# A helical minibinder for Aspergillus niger Cu-Zn superoxide dismutase

The surface this binder covers on Cu-Zn superoxide dismutase from Aspergillus niger is made largely of loops, with neighbouring strands. It mixes hydrophobic side chains with charged groups and exposed backbone available for hydrogen bonding.

Target sequence: VKAVAVIRGDSKVSGTVTFEQANENTPTTISWNITGHDANAERGFHVHQFGDNTNGCTSAGPHFNPYGKTHGAPEDDERHVGDLGNFKTDAEGNAVGSKQDKLVKLIGAESVLGRTLVVHAGTDDLGRGGNEESKKTGNAGPRPACGVIGIAA

Starting binder, 81 residues: SALEEELREYRAVLESVRENREDMRRILRETQRKLRQGSGEDPDDLREMIGILQRTIRQYNRMIRQLQAIIARLERQVAAQ

Here is the predicted structure of the unmutated complex.
Amino acid sequence: VKAVAVIRGDSKVSGTVTFEQANENTPTTISWNITGHDANAERGFHVHQFGDNTNGCTSAGPHFNPYGKTHGAPEDDERHVGDLGNFKTDAEGNAVGSKQDKLVKLIGAESVLGRTLVVHAGTDDLGRGGNEESKKTGNAGPRPACGVIGIAA
Amino acid sequence: SALEEELREYRAVLESVRENREDMRRILRETQRKLRQGSGEDPDDLREMIGILQRTIRQYNRMIRQLQAIIARLERQVAAQ
């Protein structure tokens, strides 16, 4: 099963994030191709609860958090399902990468289909920033671009 | 068969999307109740949330129709084996 989020917003940040899950019992492979971001940076991206971009990326709501946990790194047991951490940009502000995640799923009770992938303006502190905001958002800041996660061919 | 496996997976995806829609409907009813009863929350924030939930449910409705069409085609193909 495959899905795609087309990333856009009121900014120069754009691209795609793709999701592939072979079956219910396998990790989801998440791949990104993002352009127009800050050069030589780490930038947060997360699955947010609602598939609504009618008020830009703000209407997507909070991180997708079906189990009621606090914000963390993808490797942490204490994390939101939507907590994908950071991607790295090159000297031109482009990012191409891939990873597997055990909690983001296309198949199952907490499927991310129809939810929103948000690319943030700042770096995700992975829940280690020492303030309350770190435990909610990772202090990742504004949402320059996002896209609804739709079924792909 | 590969076709039967594909059908099982799309049925599982449809079930997942239906469960997500049911969760959104539940939250919508709760939010509407809060607005009517005066929960102490800002009524404008509650109205905004209701709008978001309604639009999200409509997106799930569209996705469910798409999945049902895919599944119907796969079911016909399986039956023709």

The binder meets this surface with two helices. On the first, V13 and V17 cover target V1, I107 and L113, while S16 and N20 form hydrogen bonds. On the second, R55 pairs with target D52, and M63 and L67 rest on target I151. Both helices touch target F50.

All structures here are predicted, and every binding outcome is computed from their interfaces rather than measured. Each mutant is compared with the parent sequence, the best design up to that point.

## S16->Y/I52->D

S16->Y/I52->D is predicted to be a large loss for binding. In the parent, S16 hydrogen-bonds to the backbone of target G108, and I52 lies against target F50, D52 and S59. The mutant cannot be placed reliably. Tyrosine may crowd the loop, and the new aspartate may repel target D52, but neither edit is tested alone.

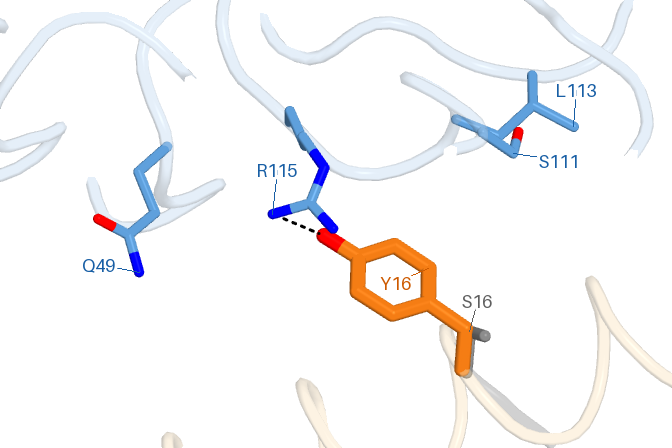
S16->Y near target Q49, S111, L113 and R115, with the old binder overlaid on the new pose (old side chain gray, new orange, target residues blue). Here and below, any dashes link polar atoms that lie close in one sampled model; the description keeps to bonds found in a majority of the models.

## M24->F/Y60->F

The way I see it, M24->F/Y60->F is a large predicted loss for binding. Before the edits, M24 contacts target F50 and Y60 contacts target G114; afterwards, no dependable arrangement emerges. A rigid ring may fit less readily than flexible methionine, though the missing tyrosine hydroxyl could also matter.

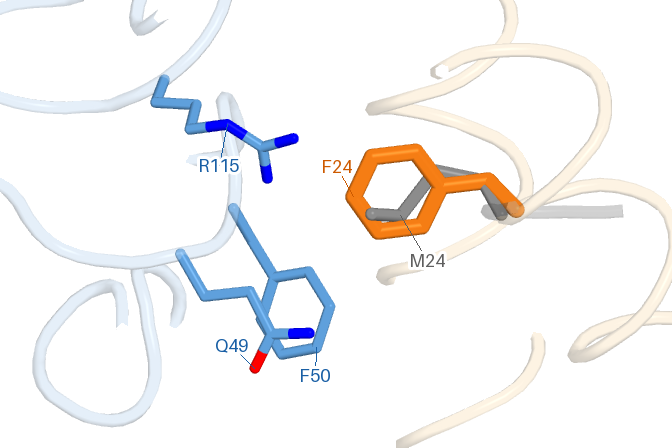
M24->F beside target Q49, F50 and R115.

## A12->L/M24->F

The A12->L/M24->F variant will probably lose affinity for the target, as modelled. Position 12 only grazes target E24 and I107 with either side chain. F24 still meets target F50, but binder L53 loses its hold on that ring, and N20 its hydrogen bond to target R115. Both mutants carrying F24 suggest that its bulk may disturb neighbouring contacts.

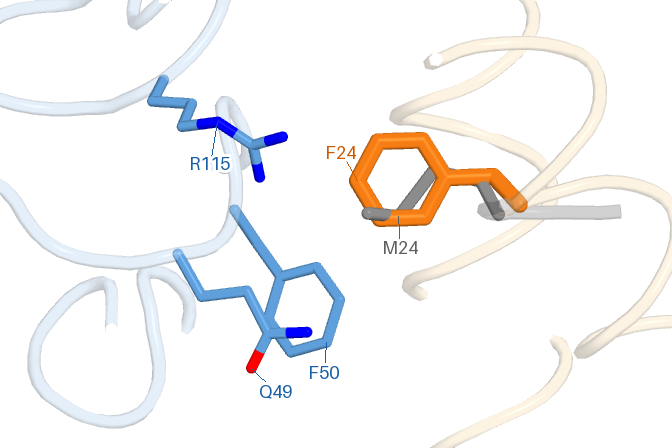
M24->F in this mutant, with target Q49, F50 and R115.

## A12->K/T56->F

A12->K/T56->F is computed to be a large loss for binding. In the parent, A12 lies at the interface edge, and T56 on the second helix just reaches target F50, G51 and D52. The mutant's placement is too uncertain to interpret. Phenylalanine may be too large beside this loop, but the lysine cannot be excluded as a cause.

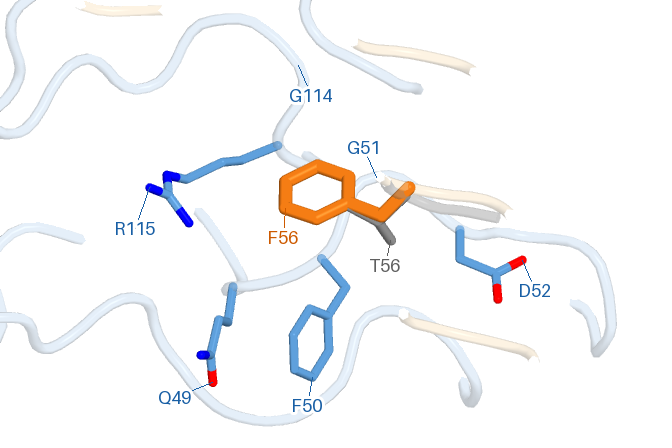
T56->F among target Q49, F50, G51, D52, G114 and R115.

## I27->M

The way I see it, I27->M is a large predicted gain for binding. Isoleucine at this first-helix position only brushes target Q49, whereas methionine settles against target F50. Its longer, unbranched chain and polarizable sulfur plausibly suit the aromatic ring. Binder N20 and T56 also gain hydrogen bonds to the backbone of target L113 and G51, respectively, suggesting that both helices sit better. This mutant becomes the parent sequence.

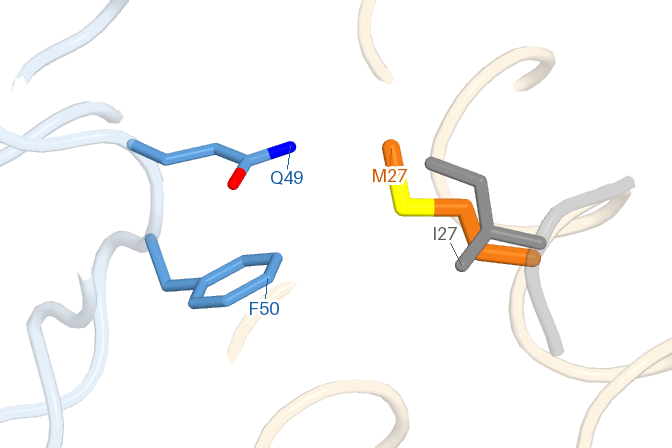
I27->M next to target Q49 and F50.

## A12->L

The A12->L variant is expected to keep about the affinity of the parent sequence. Leucine rests on target I107, which alanine scarcely reaches, but this peripheral hydrophobic contact apparently adds little. The parent keeps A12.

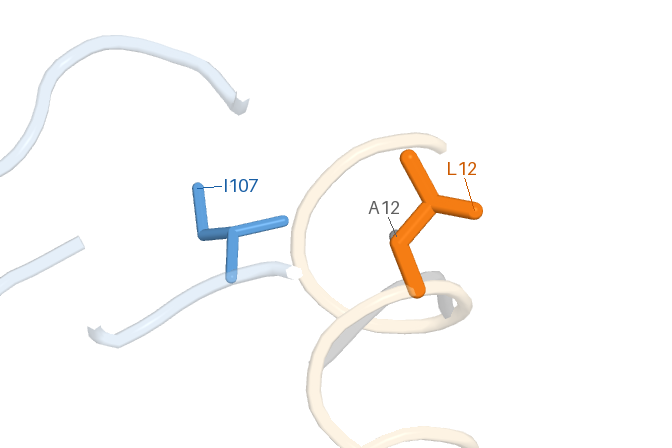
A12->L beside target I107.

## V17->Y/Q66->M

V17->Y/Q66->M is modelled as a large loss for binding. Y17 retains valine's contact with target L113 and adds packing and a backbone hydrogen bond at target I151. Binder Q66 makes both kinds of contact with I151 in the parent, while M66 hardly reaches it. Binder V13 also leaves target I107, and S16 loses its bond to target G108. Tyrosine may wedge the first helix outward, although its effect cannot be separated from the loss of glutamine.

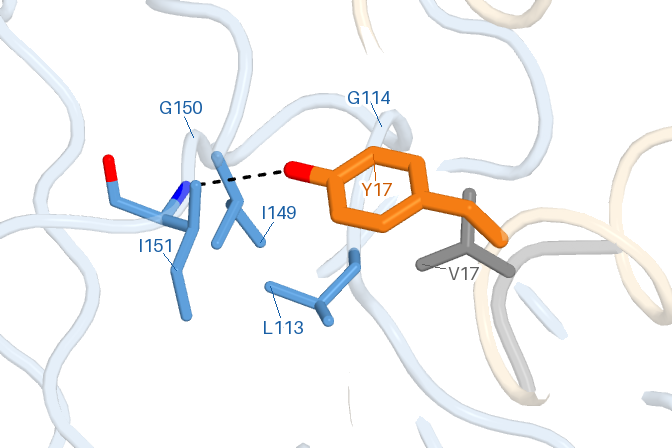
V17->Y with target L113, G114, I149, G150 and I151.

## E41->D/Y60->I

As I read the prediction, E41->D/Y60->I is a non-event for binding. Position 41, in the binder's loop, has no lasting target contact either way. Y60 lies against target L113 and G114 and bonds to the L113 backbone, whereas I60 merely skims G114. New packing between binder T56 and target G51 may compensate, but the contacts do not fully explain the tolerance. Neither edit is kept.

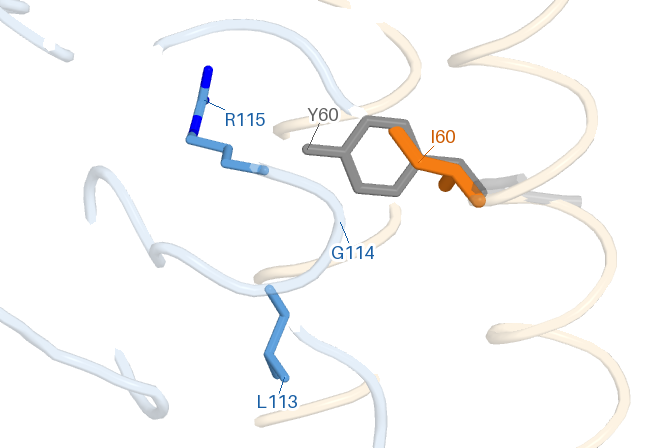
Y60->I near target L113, G114 and R115.

## T56->H

The T56->H variant is predicted to roughly match the parent's affinity. Histidine preserves threonine's hydrogen bond to the backbone of target G51, adds another to that of G114, and presses against F50 and G51. Meanwhile, binder N20 loses its bonds to target L113 and R115. The changes seem to cancel, and T56 stays.

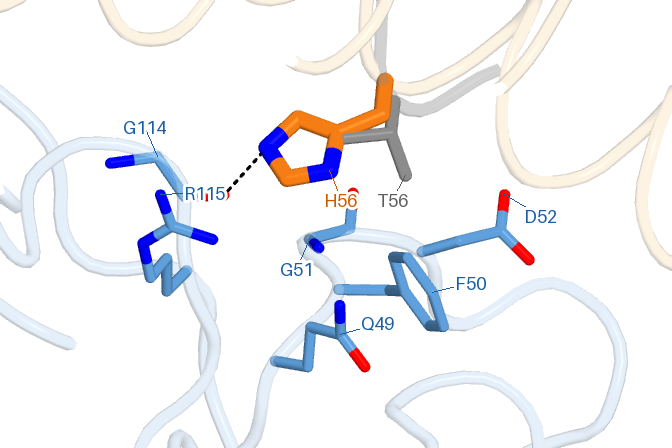
T56->H among target Q49, F50, G51, D52, G114 and R115.

## V17->Q/N20->Y

V17->Q/N20->Y is a large computed loss for binding. In the parent, V17 covers target L113, and N20 bonds to target R115 and the backbone of S111 and L113. The mutant yields no trustworthy pose. Glutamine brings a polar group to a hydrophobic contact, and tyrosine is unlikely to reproduce asparagine's compact bonding; either could be responsible.

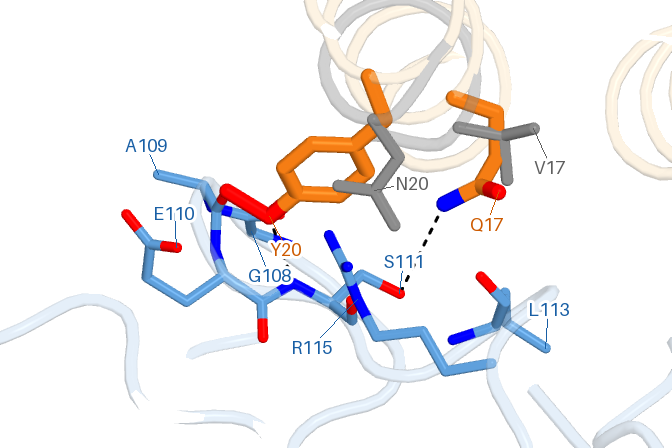
V17->Q/N20->Y along target G108, A109, E110, S111, L113 and R115.

## N20->V/Y60->T

The way I see it, N20->V/Y60->T is a large loss for modelled binding. V20 touches target S111, but its side chain cannot make asparagine's hydrogen bonds. T60 gives up tyrosine's contacts with target L113 and G114. Since isoleucine is tolerated at position 60, the loss of N20 is the likelier cause, though the smaller, polar threonine may contribute.

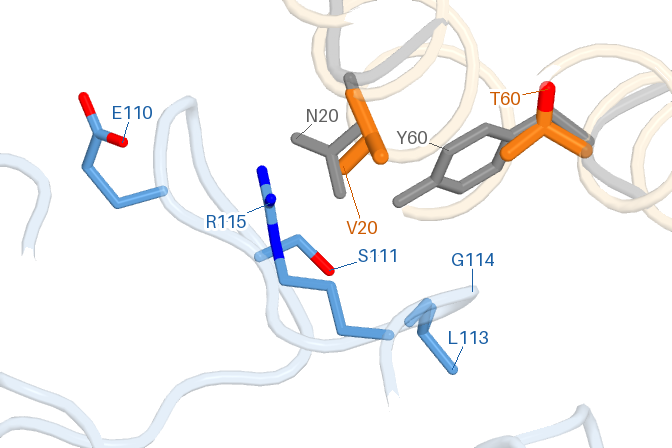
N20->V/Y60->T with target E110, S111, L113, G114 and R115.

## V13->F/L53->V

The V13->F/L53->V variant is expected to lose affinity for the target. F13 keeps valine's contacts with target V1 and I107 and extends to L106, L113 and I151. Shortening binder L53 to valine nearly removes its contact with target F50. A wider reach need not mean a better fit: the new ring may crowd its site, or the valine may leave a gap.

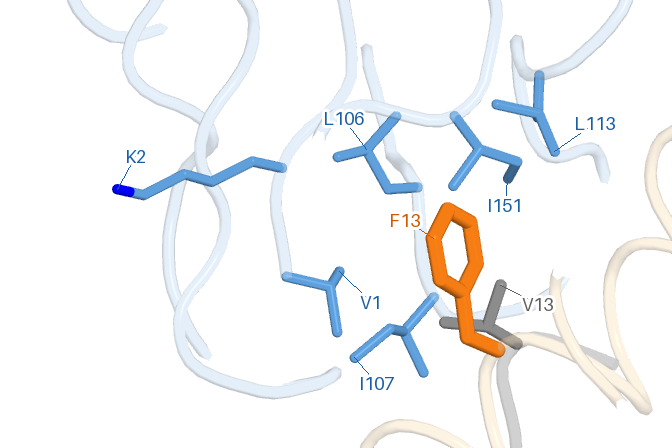
V13->F among target V1, K2, L106, I107, L113 and I151.

## E19->H/L53->I

E19->H/L53->I is a slight predicted gain for binding. Position 19 exchanges a glancing contact with target A109 for one with E110, and I53 touches target F50 more lightly than leucine does. These contacts do not explain the gain, though removing a negative charge near target E110 may help. Both edits enter the parent sequence.

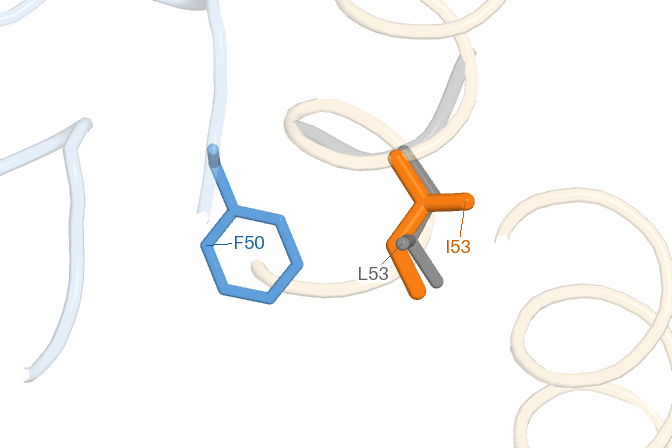
L53->I beside target F50.

## E9->L/A12->L

As I see it, E9->L/A12->L is a slight gain for computed binding. L9 keeps glutamate's contact with target N23, while L12 lies against target E24 and I107, where alanine only grazes I107. Binder R8 gains a salt bridge to target E24. Because A12->L alone is neutral in an earlier parent, the benefit may depend on removing the acidic side chain near target E24. Both edits are carried forward.

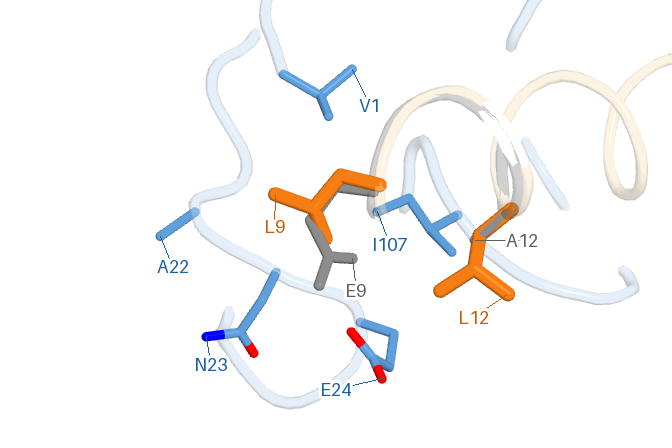
E9->L/A12->L with target V1, A22, N23, E24 and I107.

## The resulting binder

The best design of the series carries E9->L/A12->L/E19->H/I27->M/L53->I. Its interface is confidently modelled, and its predicted binding is far better than that of the starting sequence.

Final sequence: SALEEELRLYRLVLESVRHNREDMRRMLRETQRKLRQGSGEDPDDLREMIGIIQRTIRQYNRMIRQLQAIIARLERQVAAQ

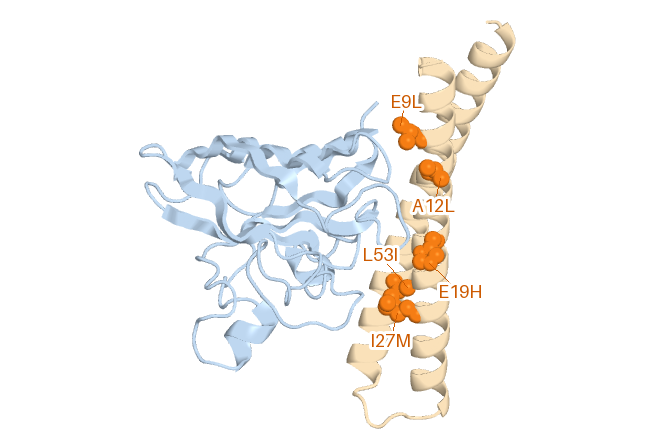
The whole final complex, with the target pale blue, the binder pale orange and side chains that differ from the start as orange spheres.

## What this target wants from a binder

The predictions favor nonaromatic, hydrophobic side chains around target F50, supplied in the final binder by M24, M27, M49, I52 and I53. Methionine at position 27 has the clearest support. Binder L12, V13, V17, M63 and L67 cover a second hydrophobic patch formed by target V1, I107, L113 and I151.

They also favor compact polar groups facing the target's backbone, especially binder N20, accompanied by S16 and T56. Binder Q66 bonds to the backbone of target I151, while R8 and R55 pair with target E24 and D52. Uncharged residues at binder positions 9 and 19 may help a little. Position 56 tolerates histidine, and position 60 isoleucine.

The predictions disfavor mutants with large aromatic residues at binder positions 13, 16, 17, 20, 24 or 56, aspartate at 52, or valine at 20. Each of these warnings comes from paired edits, so the individual causes remain inferences.